# Residue replacements in an antibody Fv against ThiS

The target is thiamine biosynthesis protein ThiS from Alcaligenaceae: MSTLHISVNGTEHNIASGTTLAQLIAHLQSTAGQADDPAAVATAVNEVFIPRPKRGDTVLSEGDQVFTFSPITGG

The starting Fv (heavy chain H:, light chain L:, each numbered sequentially; target residues carry no prefix) is: VH: QVQLVQSGAEVKKPGASVKVSCKASGYTFTDYWTHWVRQAPGQGLEWMGYINPENGYTKYNEKFKGKATMTSDTSASTAYMELSSLRSDDTAVYYCARFDDGDGPTLGYWGQGTTVTVSS VL: DIVMTQSPSTLSASVGDRVTITCKASQSIDDLLAWYQQKPGKAPKLLISDANTLQSGVPSRFSGSGSGTEFTLTISSLQPDDFATYFCQQALMLRATFGQGTKLEIK

The two are predicted to dock like this:
Amino acid sequence: MSTLHISVNGTEHNIASGTTLAQLIAHLQSTAGQADDPAAVATAVNEVFIPRPKRGDTVLSEGDQVFTFSPITGG
Amino acid sequence: QVQLVQSGAEVKKPGASVKVSCKASGYTFTDYWTHWVRQAPGQGLEWMGYINPENGYTKYNEKFKGKATMTSDTSASTAYMELSSLRSDDTAVYYCARFDDGDGPTLGYWGQGTTVTVSS
Amino acid sequence: DIVMTQSPSTLSASVGDRVTITCKASQSIDDLLAWYQQKPGKAPKLLISDANTLQSGVPSRFSGSGSGTEFTLTISSLQPDDFATYFCQQALMLRATFGQGTKLEIK
């Protein structure tokens, strides 16, 4: 079983190999008690902005740094 | 209404330091990163770095590592940038800024700017 | 780093003129380009995002176009309020990289 070590806003996360950015964002919103609203957040991986339509094609890799620009707030 | 209000103009001698403040209002300060942008007299805009006020994470333009130190005080909704070992070529207007509310990393909200003048 | 190059550096024009400012990126940035207006002593104001999307309150005489590496800002009928310096910015990387600016002066 392969896991990846990535960061989200400077905090380490352990995720399954093959996880996409879209899946990560949906998980973070669910964990924060937020509605599943991809438009409520903007994202970057390794300092590169990733538009919403491209998140499903963005597979995360070991050591990736994920940033969000809009708050993921608790509900 | 989102506002970024910066501290007043400073006149410094070479070798001194200065700390510029940027007080945020009209939004939850810890929800948005604060950027710093420099503009030397008659020159363009130069990105200096950003800070995440929720956890203190910073990223600097390599040119300003060792020159600038960005911090924040979440209880005061205020970001700070300290410039050390000032030289005459540090004379500039320094802006704080925040990403626009839309998608993408565009700077939609700006402070009024703080003029720092370094002269002997 | 992505280098943004604007032309011209200075543009003299009269009220009513149609003006065009060009911005070139050193690599493709898709449509991820912003335009800012800055008046003397004031902070920059965001005019256009995503190459061609006008921000709220920006007059319709402003328009943007382009994708990839070449972009233009057009003012269809110049007004007195439009004399300012204009900057482009690549919005692909989180670090903001600006063009050197185009100063639009009254002729």
């Amino acid at each position: 079983m392969s896991t990846l070590h990535i960061s989200v806003n400077g905090t380490e996360h352990n995720i399954a190999s093959g996880t996409t950015l879209a899946q990560l964002i949906a998980h973070l919103q669910s964990t924060a008690g937020q509605a599943d609203d991809p438009a409520a957040v903007a994202t970057a991986v390794n300092e590169v902005f990733i538009p919403r339509p491209k998140r499903g094609d963005t597979v995360l890799s070991e050591g990736d740094q994920v940033f969000t620009f809009s708050p993921i707030t608790g509900g | 209404q989102v506002q970024l209000v910066q501290s007043g103009a400073e006149v410094k001698k070479p070798g001194a330091s200065v700390k510029v403040s940027c007080k945020a209002s009209g939004y939850t300060f810890t929800d948005y990163w604060t950027h710093w942008v420099r503009q030397a007299p008659g020159q363009g805009l130069e990105w200096m770095g950003y800070i995440n006020p929720e956890n203190g994470y910073t990223k600097y333009n390599e040119k300003f590592k060792g020159k600038a130190t960005m911090t924040s005080d979440t209880s005061a909704s205020t970001a700070y940038m300290e410039l050390s070992s000032l030289r005459s070529d540090d004379t500039a207007v320094y802006y704080c800024a925040r990403f626009d509310d839309g998608d993408g990393p565009t700077l939609g909200y700006w402070g009024q700017g703080t003029t720092v003048t370094v002269s002997s | 780093d992505i280098v943004m190059t604007q032309s011209p550096s200075t543009l003299s024009a009269s009220v009513g003129d149609r003006v065009t400012i060009t911005c070139k990126a050193s690599q493709s940035i898709d449509d991820l380009l912003a335009w800012y207006q800055q008046k003397p002593g004031k902070a920059p104001k965001l005019l256009i995002s995503d190459a061609n999307t006008l921000q709220s309150g920006v007059p319709s005489r402003f328009s943007g176009s382009g994708s990839g590496t070449e972009f233009t800002l057009t003012i269809s009928s110049l007004q007195p309020d439009d004399f300012a310096t204009y900057f482009c910015q690549q919005a692909l990387m989180l670090r903001a990289t600006f063009g050197q600016g185009t100063k639009l002066e009254i002729k």

All structures and binding effects described here are computed predictions, not experimental measurements.

## 1. H:Y32T + L:L32K

The binder bearing H:Y32T + L:L32K is predicted to engage the target about as tightly as the starting Fv, which remains the baseline. In CDR-H1, the tyrosine rests against P71, whereas the threonine meets I72, and neighbouring H:D31 gains packing and a backbone hydrogen bond with S70. In CDR-L1, the lysine gives up the leucine's contact with F49 and only grazes P51. Gains and losses may offset each other.

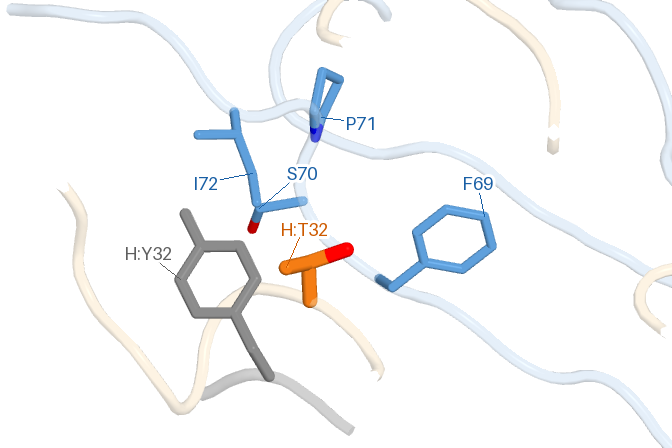
H:Y32T, with the old side chain in gray, the new one in orange and target residues F69, S70, P71 and I72 in blue. Dashes in these pictures mark polar contacts in a single prediction; the description keeps to bonds found in a majority of the models.

## 2. H:F99Y

Our model suggests that H:F99Y enhances recognition of the target, and this design becomes the baseline. Both rings lie against F69 from CDR-H3. Tyrosine preserves the aromatic pairing and adds a hydroxyl, but no new hydrogen bond appears, so the contacts do not explain the gain.

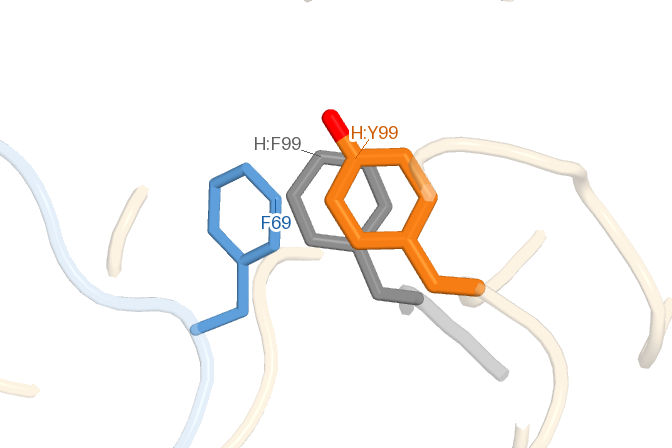
H:F99Y beside target residue F69.

## 3. H:Y32H + L:R95S

The H:Y32H + L:R95S variant's predicted affinity rises above the baseline, and both replacements are carried forward. H:Y32 has no stable target contact in the preceding baseline, while the histidine lightly touches S70 and P71. In CDR-L3, the serine brushes E47, where the arginine has no steady partner. H:K59 also settles against E47. Removing the bulky arginine may make room around that glutamate, although neither replacement can be credited alone.

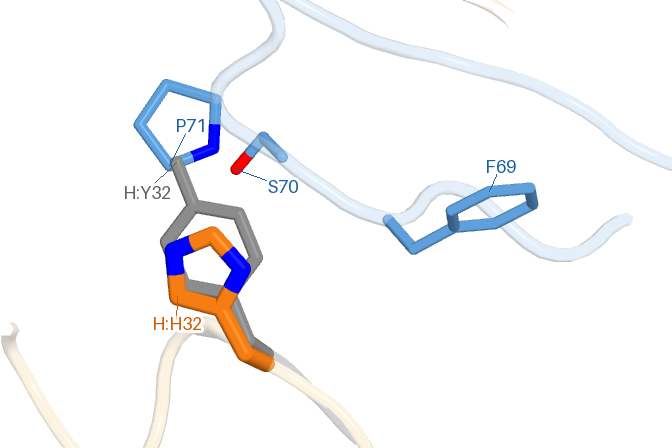
H:Y32H with target residues F69, S70 and P71.

## 4. H:W33Y + H:N55T

The binder bearing H:W33Y + H:N55T is expected to engage the target less tightly than the baseline does, and is set aside. The CDR-H1 tryptophan spans F67 and F69, but the smaller tyrosine scarcely reaches F67. In CDR-H2, the asparagine's hydrogen bond to the N9 backbone gives way to a faint contact. Either the reduced aromatic coverage or the missing bond could account for the decline.

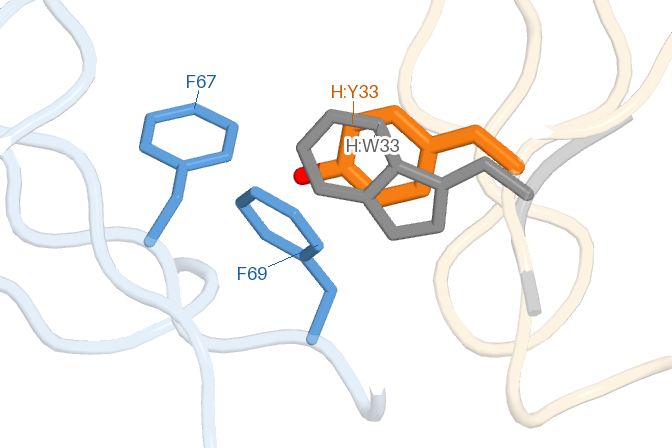
H:W33Y with target residues F67 and F69.

## 5. H:Y50Q

Our model suggests that H:Y50Q severely hinders recognition, so the baseline keeps its tyrosine. This CDR-H2 residue donates a hydrogen bond to E47, whereas the shorter, more flexible glutamine only skims F67. L:L32 also loses contact with P51.

Several interactions form elsewhere: H:W33 hydrogen-bonds to the T68 backbone, H:Y57 meets G10, and H:K59 makes a salt bridge with E47. They do not compensate, which suggests that a hydroxyl held on a rigid ring suits E47 particularly well.

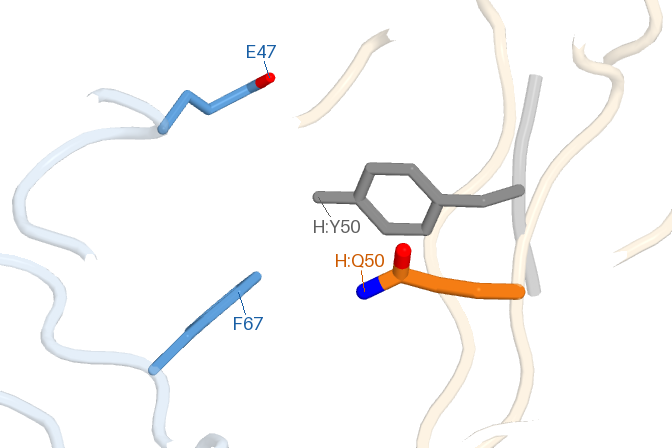
H:Y50Q with target residues E47 and F67.

## 6. L:L94Y

The L:L94Y variant's predicted affinity sinks far below the baseline, and the replacement is dropped. The CDR-L3 leucine nestles among A44, E47 and F69 while its backbone hydrogen-bonds to that of E47. With tyrosine, the complex cannot be modelled reliably, so its contacts are unknown. The ring may be too large for this space.

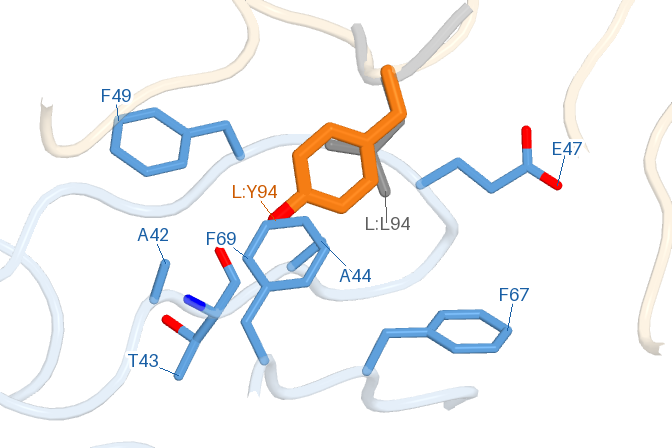
L:L94Y among target residues including A44, E47, F49, F67 and F69.

## 7. L:A91E

The binder bearing L:A91E is predicted to engage the target about as tightly as the baseline, which is retained. Alanine and glutamate both make only marginal contact with F49 from CDR-L3, and L:L32 loses its packing against P51. The added charge appears to be tolerated without finding a partner.

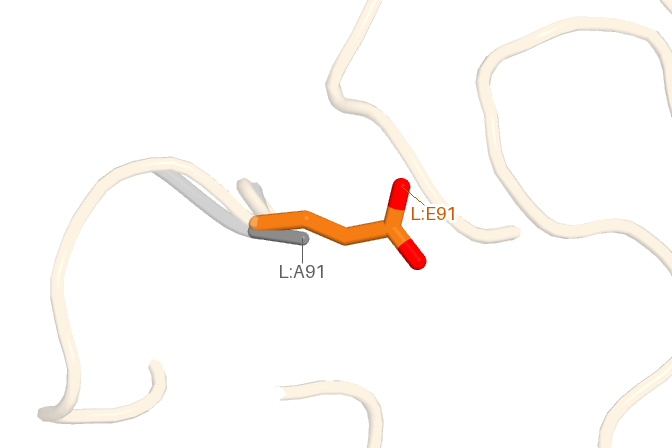
L:A91E, with no target residue near enough to be drawn.

## 8. H:T34I + H:N52D

Our model suggests that H:T34I + H:N52D hinders recognition, and neither replacement is kept. These positions, in CDR-H1 and CDR-H2 respectively, have no steady target contact before or after, so the contacts leave the result unexplained. An indirect effect on loop shape or local charge is possible.

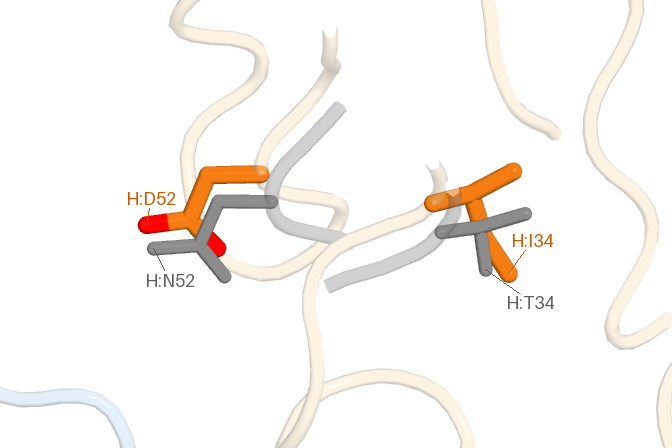
H:T34I + H:N52D, with no target residue near enough to be drawn.

## 9. L:L94I

The L:L94I variant's computed affinity falls far below the baseline, so leucine stays. Isoleucine retains the contacts with A44, E47 and F69 and the backbone hydrogen bond, and H:P105 even gains contact with F69. The contacts therefore do not account for the loss. Together with design 6, this suggests a site sensitive to side-chain shape, where branching next to the backbone is poorly tolerated even at equal size.

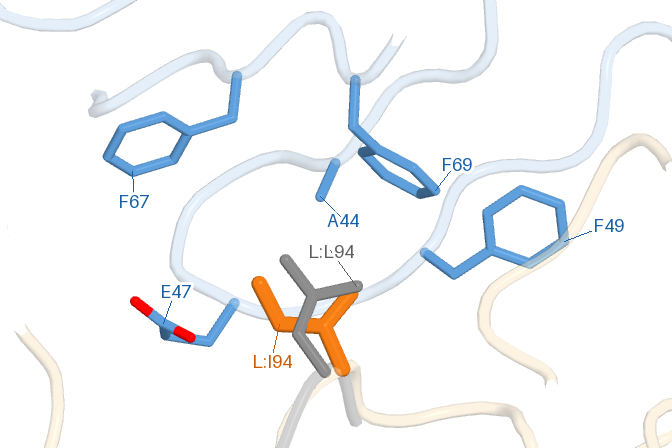
L:L94I with target residues A44, E47, F49, F67 and F69.

## 10. H:Y57F + L:D30P

The binder bearing H:Y57F + L:D30P is modelled as engaging the target less tightly than the baseline does, and is not carried forward. In CDR-H2, phenylalanine maintains the tyrosine's contact with F67. In CDR-L1, proline removes the aspartate's salt bridge to K54 and makes no lasting contact of its own. The lost charge pair is a plausible cause, but the two replacements are not tested separately.

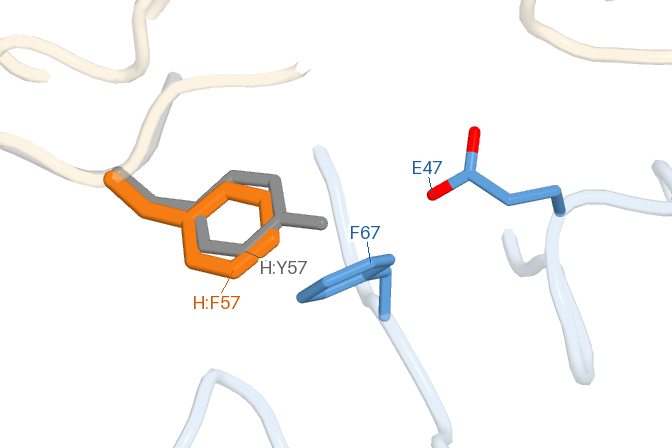
H:Y57F with target residues E47 and F67.

## 11. H:Y57W + H:P105W

Our model suggests that H:Y57W + H:P105W greatly hinders recognition, leaving the baseline in place. Beforehand, H:Y57 lies against F67, and H:P105 in CDR-H3 against F49. The variant yields no dependable bound structure. Either tryptophan could crowd the interface, and removing the proline could also reshape the loop.

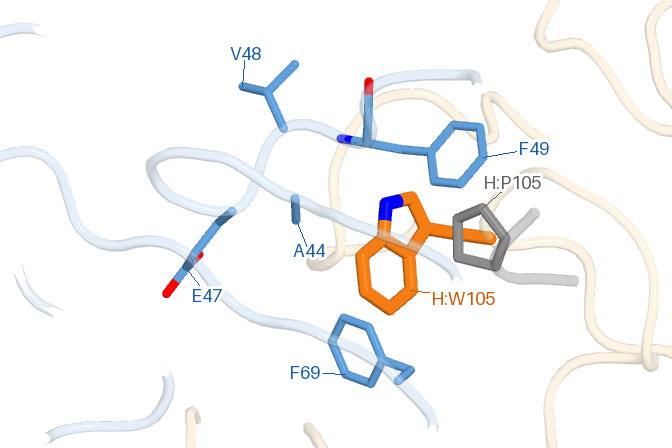
H:P105W with target residues A44, E47, V48, F49 and F69.

## 12. H:H32F

The H:H32F variant's predicted affinity stays roughly level with the baseline, and histidine is retained. Phenylalanine sits against P71, where histidine only brushes S70 and P71. H:D103 gains a hydrogen bond to the R52 backbone, while L:L32 loses contact with P51. Closer packing at this CDR-H1 position seems to bring little net benefit.

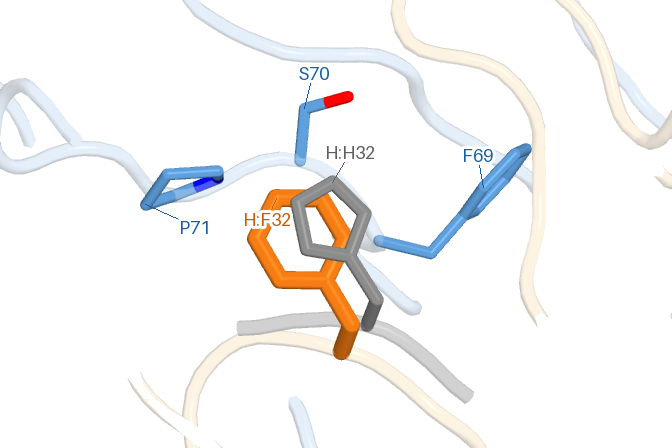
H:H32F with target residues F69, S70 and P71.

## 13. L:L32T

The binder bearing L:L32T is expected to engage the target less tightly than the baseline does, and is discarded. Leucine covers F49 and P51, while threonine holds neither. The shorter side chain probably cannot reach this nonpolar patch. The longer lysine of design 1 still grazes it, although a second replacement complicates that comparison.

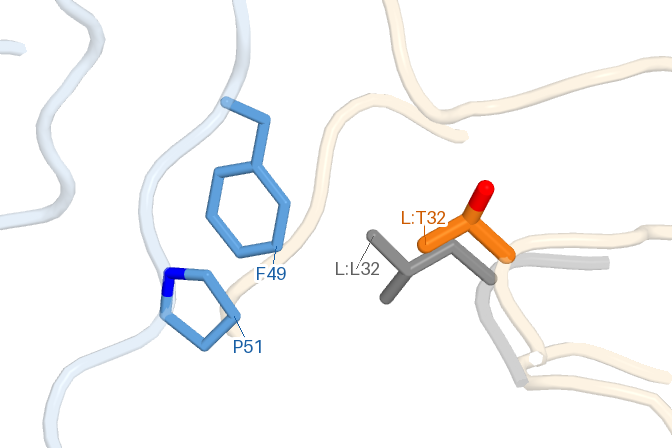
L:L32T with target residues F49 and P51.

## 14. H:D100P

Our model suggests that H:D100P enhances recognition, and this design becomes the baseline. The aspartate has no stable target contact and the proline only skims S70, but the neighbouring CDR-H3 residues find new partners. H:D101 meets I72, and the H:G102 backbone hydrogen-bonds to R52 and to the S70 backbone, while H:D103 loses its salt bridge with R52. Proline restricts backbone rotation and may hold the loop in a shape that favors these new interactions.

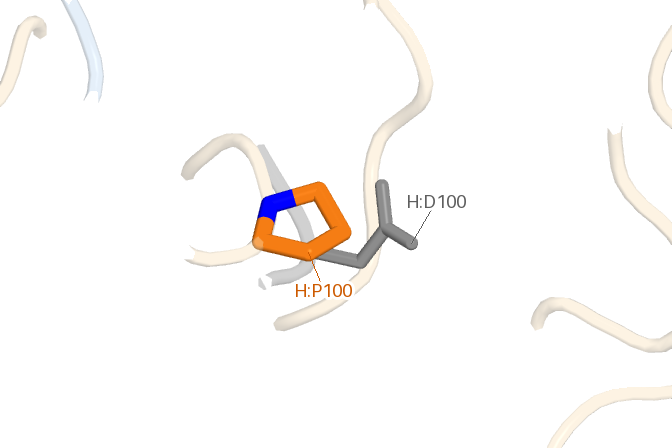
H:D100P, with no target residue near enough to be drawn.

## 15. L:L32E

The L:L32E variant's computed affinity stays about level with the baseline, so leucine remains. Glutamate keeps the contact with F49, presumably through its methylene groups, but loses P51. Alongside the lysine and threonine designs, this suggests that reach matters more here than charge.

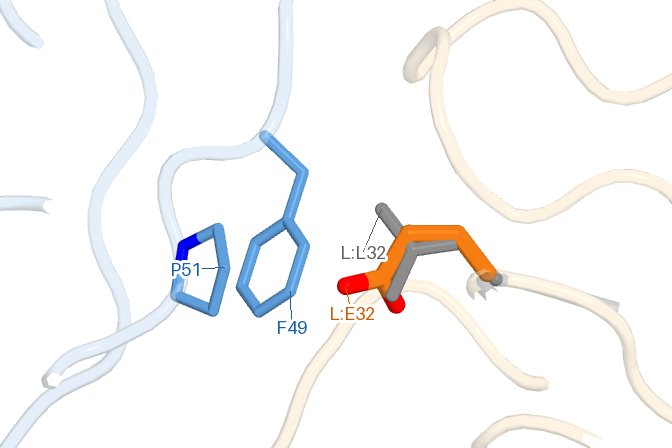
L:L32E with target residues F49 and P51.

## Final design and target preferences

The best design overall is design 14, which carries H:Y32H + H:F99Y + H:D100P + L:R95S. It is predicted to bind far better than the starting Fv, and its interface is modelled with confidence.

Its sequence is: VH: QVQLVQSGAEVKKPGASVKVSCKASGYTFTDHWTHWVRQAPGQGLEWMGYINPENGYTKYNEKFKGKATMTSDTSASTAYMELSSLRSDDTAVYYCARYPDGDGPTLGYWGQGTTVTVSS VL: DIVMTQSPSTLSASVGDRVTITCKASQSIDDLLAWYQQKPGKAPKLLISDANTLQSGVPSRFSGSGSGTEFTLTISSLQPDDFATYFCQQALMLSATFGQGTKLEIK

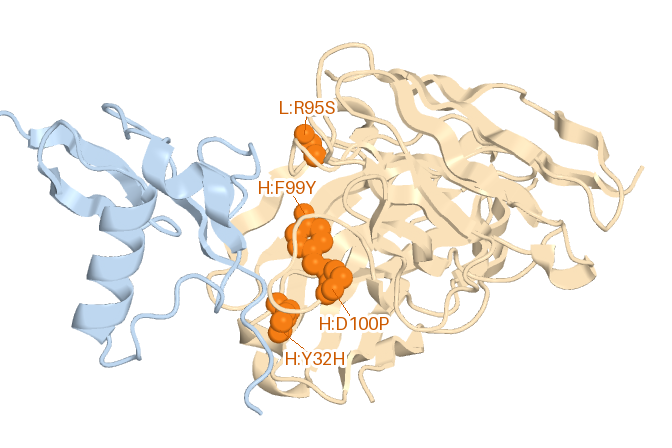
The final complex, with the target in pale blue, the binder in pale orange and the side chains that differ from the start as orange spheres.

The predictions favor aromatic residues over the target's F67 and F69: tryptophan at H:33, a ring such as tyrosine at H:57, and tyrosine in preference to phenylalanine at H:99. Around E47, they favor the hydrogen-bonding H:Y50 and a leucine at L:94. The backbones of L:L92 and L:L94 pair with those of F49 and E47, while H:P105 and a sufficiently long side chain at L:32 cover the F49 ring. Proline is favored at H:100, apparently for its effect on the loop. Evidence from paired replacements also supports H:H32 together with L:S95, an aspartate at L:30 facing K54, and an asparagine at H:55 facing N9.

The predictions weigh most heavily against tyrosine or isoleucine at L:94, glutamine at H:50, and tryptophans at H:57 and H:105 together. They also disfavor threonine at L:32 and the H:T34I + H:N52D pair. Overall, they favor preserving the fit around E47, F49, F67 and F69, since contacts gained elsewhere need not make up for disturbing it.